Researcher: The target is a phosphopantetheine-binding protein from the Rhizobium/Agrobacterium group: GYVAPEGAVEETLAAIWADLLRVERVGRHDNFFELGGHSLLAVRAVNRLASVFTIDVTLRSLFERPIMTDQAAYIEARLAISVAPSQGHREIEI

The starting binder is a nanobody: QVQLQESGGGLVQAGSSLRLACAATGSHFIIIKRGWYRQAPGKQRGMVAIINVAGRTKYADSVKGRFTISRDNAKNTVYLQMNSLKPEDTATYYCHAEGISLEKNEFTLLDYWGQGTQVTVSS

Modelled complex:
Amino acid sequence: GYVAPEGAVEETLAAIWADLLRVERVGRHDNFFELGGHSLLAVRAVNRLASVFTIDVTLRSLFERPIMTDQAAYIEARLAISVAPSQGHREIEI
Amino acid sequence: QVQLQESGGGLVQAGSSLRLACAATGSHFIIIKRGWYRQAPGKQRGMVAIINVAGRTKYADSVKGRFTISRDNAKNTVYLQMNSLKPEDTATYYCHAEGISLEKNEFTLLDYWGQGTQVTVSS
């Protein structure tokens, strides 16, 4: 059954997948490819996720982790490694 | 749309502490990064502390060990604990949120800023 996304990463992932796959909603246990995903949509999904989260997201990661919570965990692991300031507002040492 | 409201600024003596808070309100928006930036007269706005949704933080070198960013997701609020304040910390402090707008279903990454709160540290 449907289990709602938990937290910002899962909510974002679910929204992007739902938009690309043209489905009403994506739950924690849904599989990208079982919902109608294919190679072109997978490329679009990883590119959009990489852009939104400002991290590298590989196409391989989606094929290896097609369940929503598993892909979200991959993204969270990448986000836990580093964070960068907003463009143009880096620390200016005096 | 998201509105950010800072609080907790003021005038303090060197060595004192202050805690800034920034509450976010709004709809159709998913926040993925929060931060504090500051601008002193004649200077460019610069990063002080940032935190992403995974809890990873980064600090400006000038504040490391003295400032701590934290968040309360239930209150949609981010905090900056500022200890051992110095006159060079004097600035207008701006709260920042980076997030995904859902209004046009385009997933646009947008930056939101508060109006700023003044922190003045006297000798």

Where do they meet?

Modeller: The nanobody's CDR loops cover a largely nonpolar helical surface that includes target Ala8, Thr12, Ile16, Val52, Leu79 and Ala80. CDR2, the framework and part of CDR3 also hold a target loop running from Ser82 to His89. Numbering is sequential along each chain, with no antibody scheme. All structures and outcomes here are predictions, unsupported by affinity measurements.

Researcher: What does E106G do in CDR3?

Modeller: Binder Glu106 has no lasting contact with the target, and predicted affinity is essentially unchanged. Glycine makes no steady contact either, so this side chain probably contributes little. The edit is not kept.

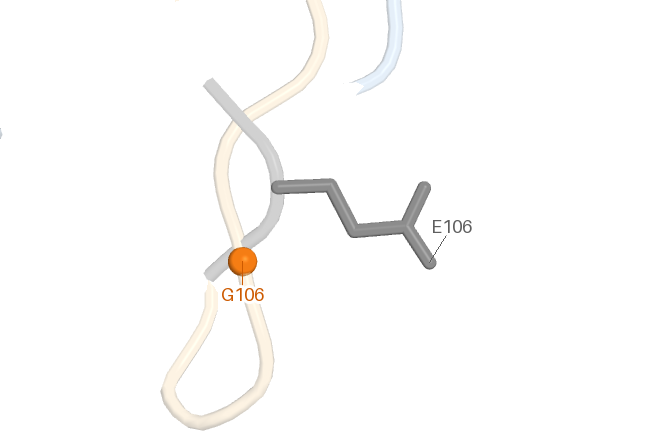
E106G, with the old side chain gray and the new residue orange; target residues, blue in other close-ups, are too distant to appear. Only one of the repeated predictions is pictured each time, with dashes for its possible hydrogen bonds; the description keeps to bonds found in a majority of the models.

Researcher: And N52I with D111T?

Modeller: Asn52 in CDR2 hydrogen-bonds to the backbone of target Leu79 and touches Val83, while Asp111 in CDR3 hydrogen-bonds to target Ser86. Predicted affinity falls sharply. The variant has no reliable placement on the target. Isoleucine cannot make asparagine's side-chain hydrogen bond, a plausible cause, though either edit could be responsible.

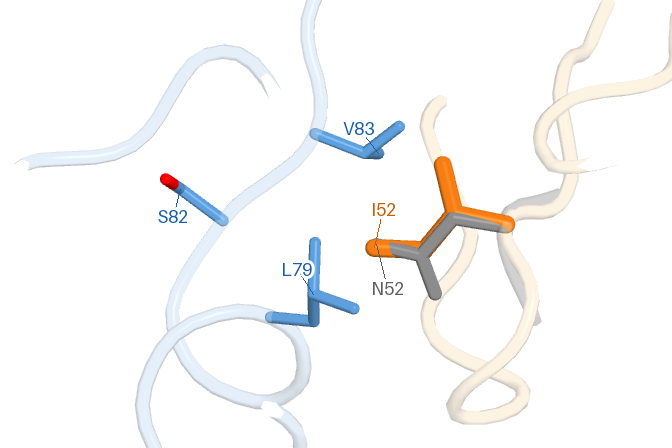
N52I, laid onto the earlier design's pose, beside target Leu79, Ser82 and Val83.

Researcher: What about I100F?

Modeller: Ile100 in CDR3 rests against target Thr12 and Val52. The edit is computed to be favorable, making this the best design so far. Phenylalanine touches the same residues, and its broader ring may fill the space between them more fully.

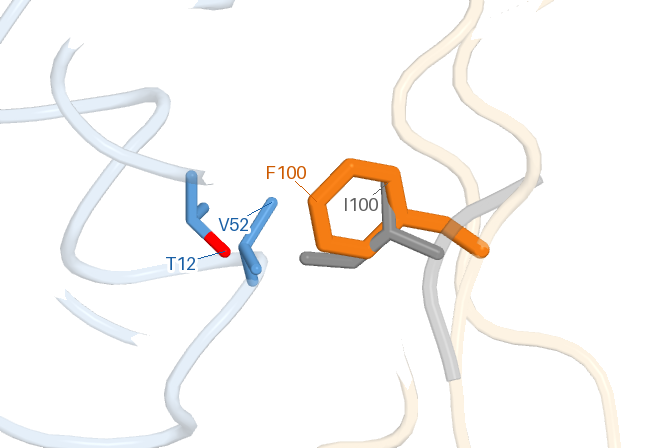
I100F with target Thr12 and Val52.

Researcher: With Phe100 in place, what do R56K and N105R do?

Modeller: Arg56 in CDR2 lies along target Ala80, Ile81, Ser82 and Val83, and Asn105 in CDR3 touches target Asp19. Predicted affinity rises, and both edits join the best design so far. The new residues keep those partners, and binder Glu98 gains a hydrogen bond to target Ser86. Arginine's positive charge may suit the target aspartate, although no salt bridge is modelled and neither edit can be credited alone.

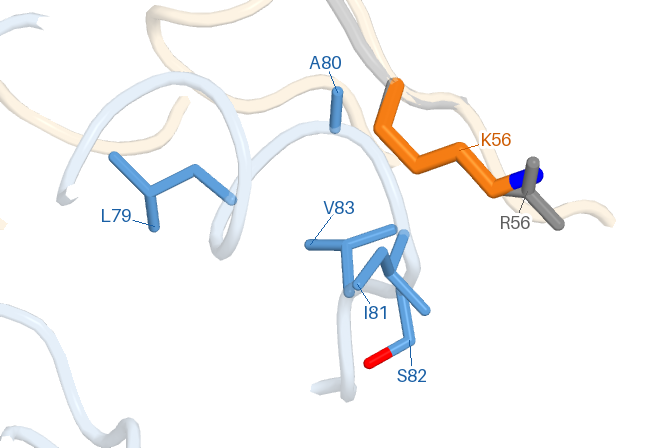
R56K alongside target Leu79 through Val83.

Researcher: How do V53I and A54L fare in CDR2?

Modeller: Binder Val53 touches target Ala8, and binder Ala54 sits against target Leu79 and Ala80. The predicted effect is strongly negative. No dependable binding arrangement emerges. Enlarging two neighbors together may crowd the loop against the helices.

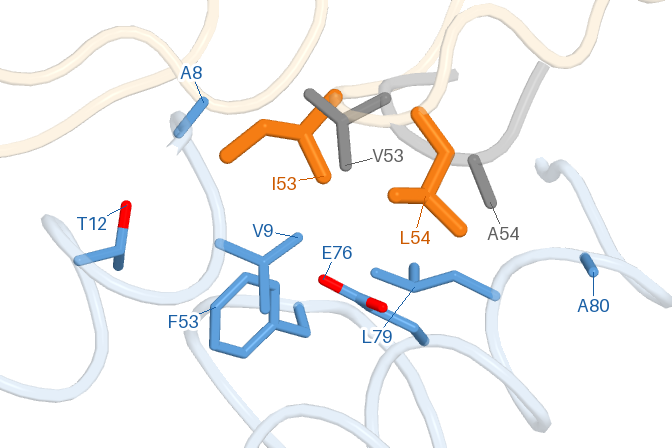
V53I and A54L near target Ala8, Leu79 and Ala80.

Researcher: What happens with R105A and L109I in CDR3?

Modeller: Binder Arg105 contacts target Asp19, and binder Leu109 contacts target Val52. Predicted affinity is lower than for the best design so far. Ala105 loses the aspartate, and the binder shifts. Ile109 keeps target Val52 and reaches Arg90 and Ile92, with a backbone hydrogen bond to Arg90, which also forms a salt bridge with binder Glu98. Meanwhile, binder Phe107 loses target Arg48, and binder Trp113 loses target His89. The new contacts apparently fail to repay the losses.

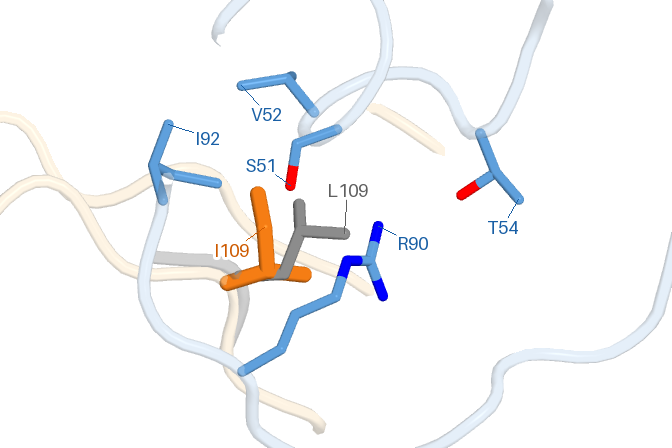
L109I with target Val52, Arg90 and Ile92.

Researcher: And K33Y with A54Y?

Modeller: Lys33 in CDR1 lies against target Val83 and hydrogen-bonds to the backbone of Ala84; binder Ala54 meets target Leu79 and Ala80. This pair is expected to hurt greatly. The complex cannot be modelled with confidence. Either aromatic ring could be too bulky for its site.

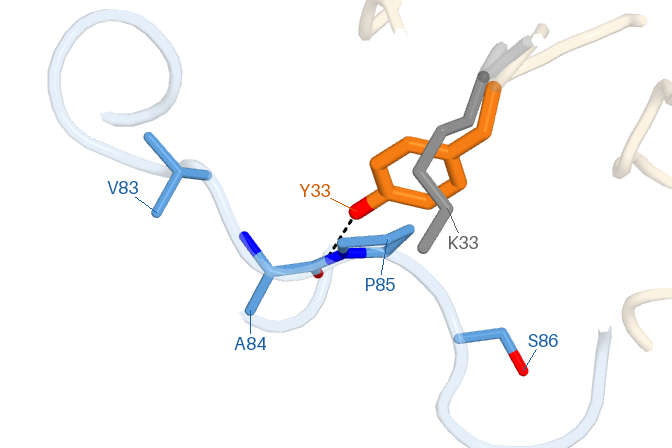
K33Y beside target Val83 through Ser86.

Researcher: What about I32L with F107A?

Modeller: Ile32 in CDR1 touches target Val52 and Phe53, while Phe107 in CDR3 spans target Ala15, Ile16, Asp19 and Arg48. The variant is computed to be unfavorable. Binder Leu32 retains only target Phe53, binder Ala107 just grazes target Arg48, and binder Val53 loses target Ala8. Removing the ring's broad cover is the likeliest cause, though the edits are not separated.

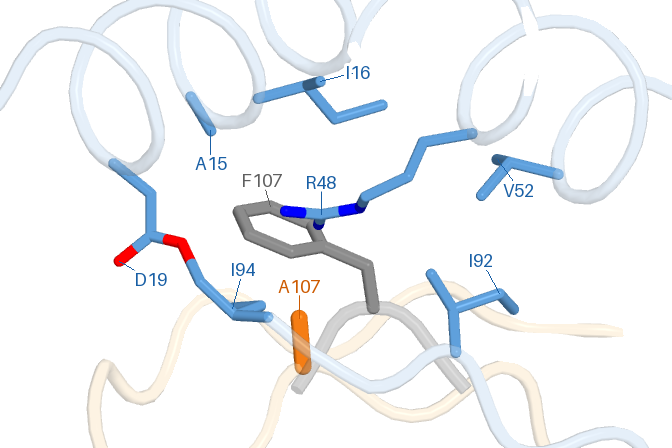
F107A facing target Ala15, Ile16, Asp19 and Arg48.

Researcher: How does K33R with T57A compare?

Modeller: Binder Lys33 holds target Val83 and the Ala84 backbone, and Thr57 in CDR2 only brushes Val83. The predicted effect is about neutral, so neither edit is kept. Binder Arg33 hydrogen-bonds to target Thr54 instead, while Ala57 stays peripheral. Binder Asn52 gains a bond to the backbone of target Ser82, but binder Leu109 and Trp113 lose target Val52 and His89, respectively. These changes may roughly cancel.

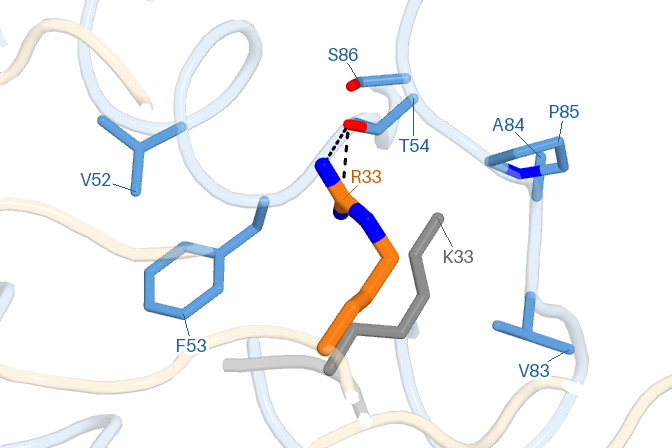
K33R with target Thr54, Val83 and Ala84.

Researcher: What do N52P and E98Q do?

Modeller: Binder Asn52 bonds to the target's Leu79 backbone, and Glu98 in CDR3 bonds to target Ser86. Predicted affinity is far lower. No trustworthy pose is found. Proline lacks the side-chain amide and restricts the backbone, which could disrupt CDR2, although removing the glutamate's charge may also matter.

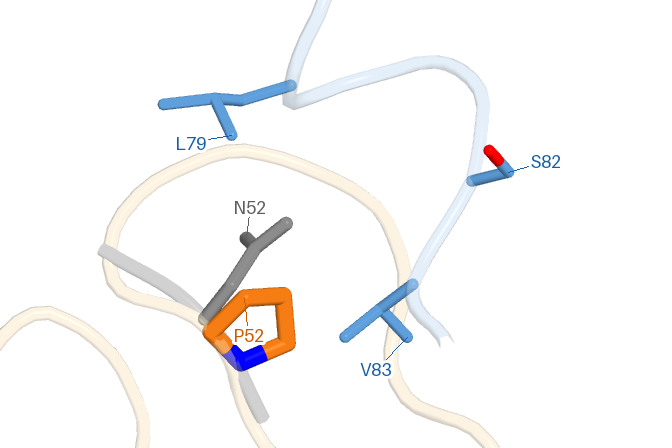
N52P, superimposed on the earlier design's pose, near target Leu79, Ser82 and Val83.

Researcher: And I50M by itself?

Modeller: Ile50 in CDR2 sits against target Val83, Ala84 and Pro85. The edit is expected to hurt. Methionine keeps those partners, but binder Glu98 loses its bond to target Ser86, and binder Asp61 comes near the similarly charged target Glu91. Branched isoleucine may position the target loop better than flexible methionine does.

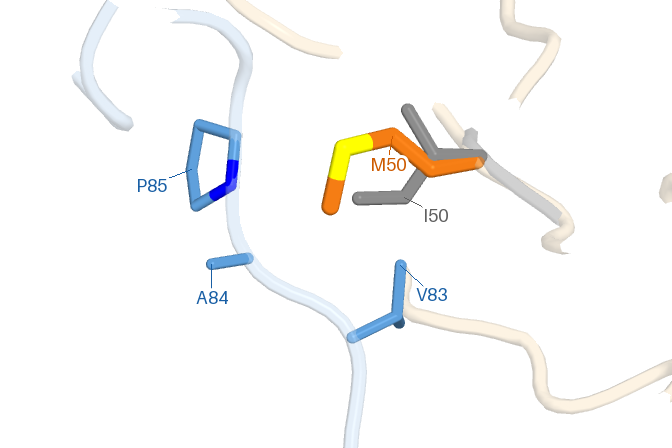
I50M against target Val83, Ala84 and Pro85.

Researcher: What about T57F with L109E?

Modeller: Binder Thr57 skims target Val83, and binder Leu109 leans on target Val52. Predicted affinity falls steeply. The binder's placement becomes uncertain. A charge against nonpolar valine is probably costly, and the added ring in CDR2 could contribute too.

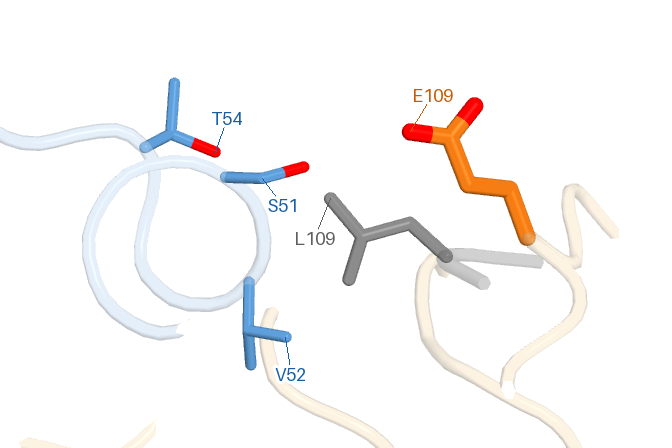
L109E near target Ser51, Val52 and Thr54.

Researcher: How does K56Y fare?

Modeller: Binder Lys56 runs along target Ala80 through Val83. The edit is computed to be highly unfavorable. Tyrosine retains only Ala80 of that stretch. Binder Lys33 and Asn52 also lose target Val83, and binder Ala54 loses target Ala80. Since arginine and lysine both follow this segment, a long, flexible, positive side chain seems to fit where a rigid ring disturbs its neighbors.

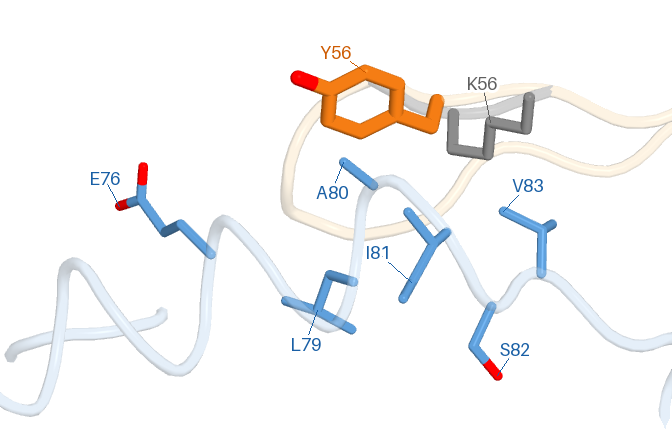
K56Y alongside target Ala80, Ile81, Ser82 and Val83.

Researcher: What does N52L do alone?

Modeller: Binder Asn52 touches target Val83 and bonds to the Leu79 backbone. The predicted effect is severely negative. The variant has no convincing bound arrangement. Leucine is similar in size but cannot supply that hydrogen bond. Together with the isoleucine and proline variants, this single edit suggests that the polar amide anchors CDR2.

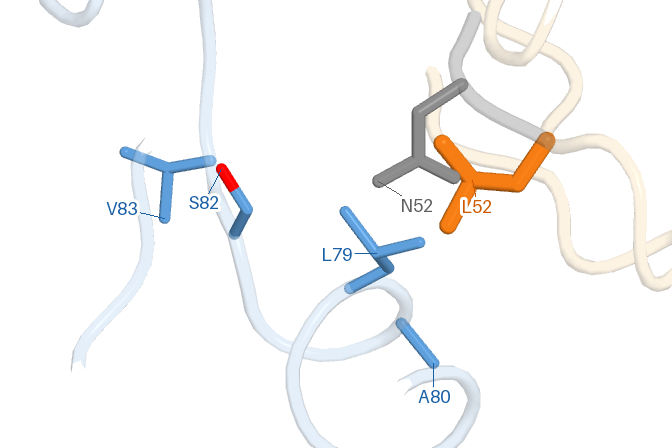
N52L with target Leu79, Ala80, Ser82 and Val83.

Researcher: And A54W with K58L?

Modeller: Binder Ala54 contacts target Leu79 and Ala80, while Lys58, also in CDR2, lightly touches target Val83 and Pro85. Predicted affinity is much lower. The pose is too uncertain to assign contacts. Tryptophan may be too large so near the helix, though losing the lysine could also count.

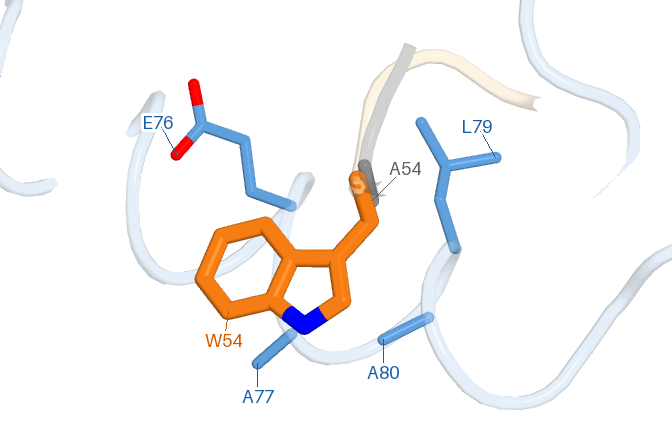
A54W beside target Glu76, Ala77, Leu79 and Ala80.

Researcher: What about L109M?

Modeller: Binder Leu109 rests on target Val52, and with this edit predicted affinity falls. Methionine touches the same valine, so the contacts do not explain the difference. Leucine's branched shape may simply fit better.

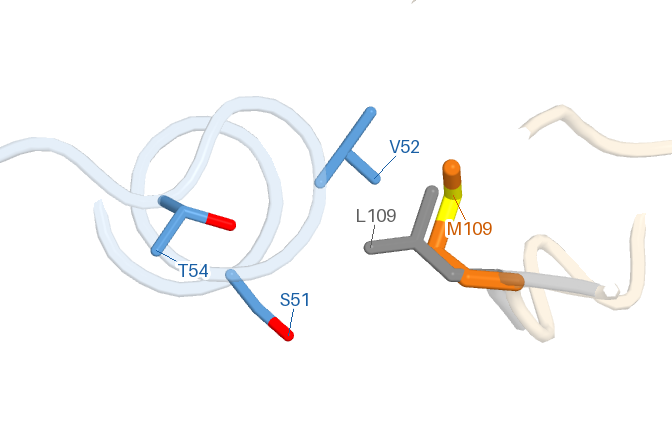
L109M with target Ser51, Val52 and Thr54.

Researcher: How do E98D and L109I compare?

Modeller: Binder Glu98 hydrogen-bonds to target Ser86, and binder Leu109 meets target Val52. The pair is computed to be unfavorable. Both contacts survive, leaving no obvious cause. A shorter acid or a relocated branch might worsen the geometry while keeping the same partners.

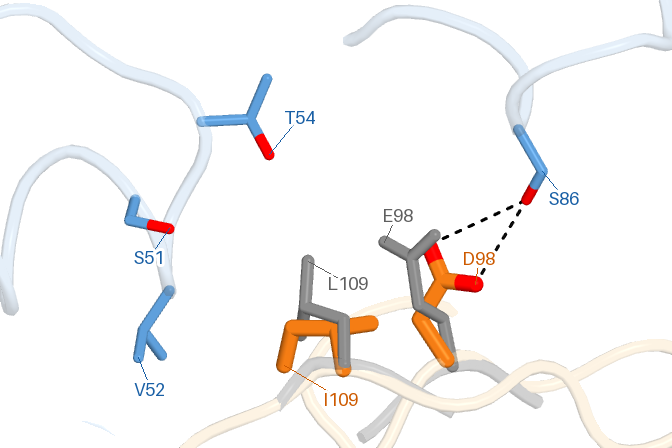
E98D and L109I with target Ser51, Val52, Thr54 and Ser86.

Researcher: What happens with A54N and L109R?

Modeller: Binder Ala54 sits by target Leu79 and Ala80, and binder Leu109 by target Val52. These edits are expected to hurt badly. No reliable complex emerges. Both put polar groups against nonpolar partners, probably at a cost in shedding water, but their shares cannot be separated.

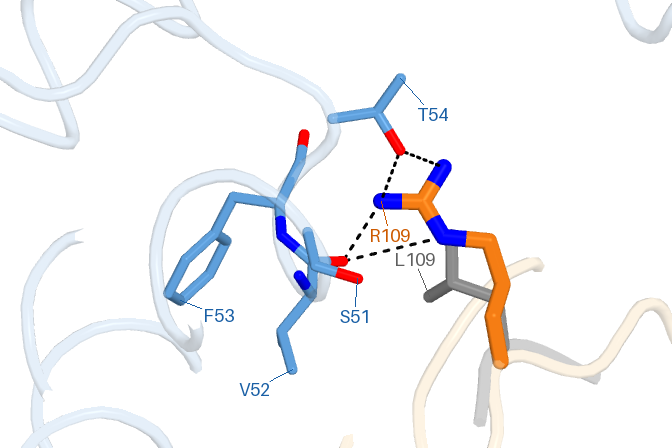
L109R near target Ser51 through Thr54.

Researcher: And I32L with A54V?

Modeller: Binder Ile32 touches target Val52 and Phe53, and binder Ala54 touches target Leu79 and Ala80. Predicted affinity is higher, and both edits are kept. Leu32 preserves its predecessor's partners, while Val54 does the same and adds target Glu76. Compact, nonpolar valine may fill spare room without the crowding suspected for leucine and the aromatic rings. Neither edit is isolated, so the credit remains uncertain.

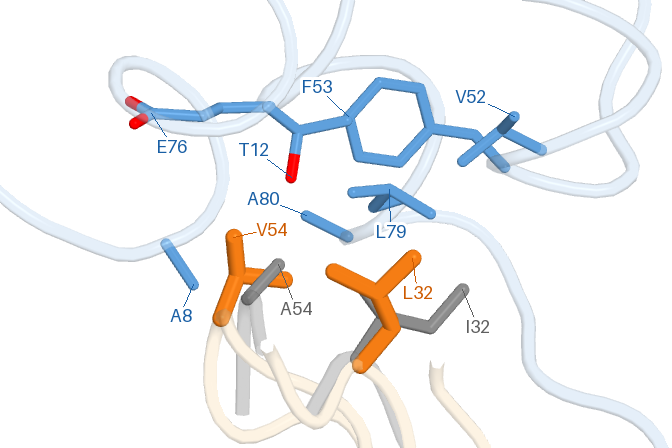
I32L and A54V with target Val52, Phe53, Glu76, Leu79 and Ala80.

Researcher: Which design is best overall?

Modeller: The one carrying I32L, A54V, R56K, I100F and N105R. Its interface is modelled with confidence, and its predicted affinity is far higher than the starting nanobody's. Its sequence is: QVQLQESGGGLVQAGSSLRLACAATGSHFIILKRGWYRQAPGKQRGMVAIINVVGKTKYADSVKGRFTISRDNAKNTVYLQMNSLKPEDTATYYCHAEGFSLEKREFTLLDYWGQGTQVTVSS

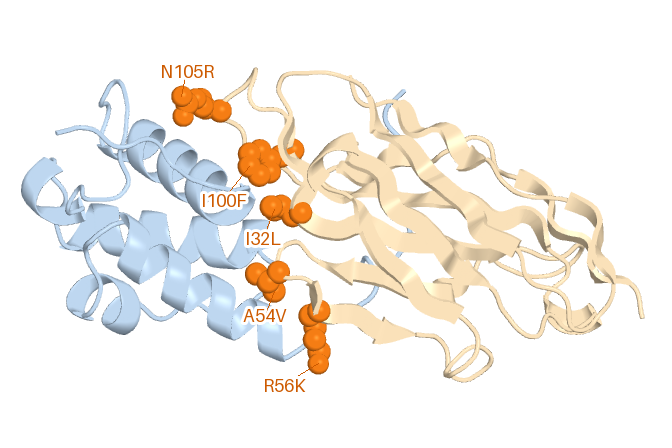
The whole final complex, with the target pale blue, the binder pale orange and side chains that differ from the start as orange spheres.

Researcher: What does this target want from a binder?

Modeller: Over the helices, the predictions favor closely fitted nonpolar side chains. Binder Phe100 covers target Thr12 and Val52, binder Phe107 covers the patch around target Ile16, and binder Leu32 and Leu109 also converge on target Val52. A small nonpolar residue suits binder position 54, and binder Arg105 beside target Asp19 belongs to a favorable pair of edits.

Where the target runs from Leu79 into its loop, the predictions favor the binder's Asn52 for backbone hydrogen bonding, branched Ile50, and a long, flexible, positive residue at 56. Target Ser86 draws hydrogen bonds from binder Tyr37, His96, Glu98 and Asp111, though no variant isolates their value. Binder position 106 tolerates glycine, and Arg33 with Ala57 is also tolerated.

The single edits argue against a nonpolar replacement for binder Asn52, tyrosine at 56, and methionine at 50 or 109. Paired edits warn, less certainly, against bulky or polar residues at 54, isoleucine or a charge at 109, and removing the ring at 107. Even a conservative edit that keeps the same partners can lower predicted affinity here.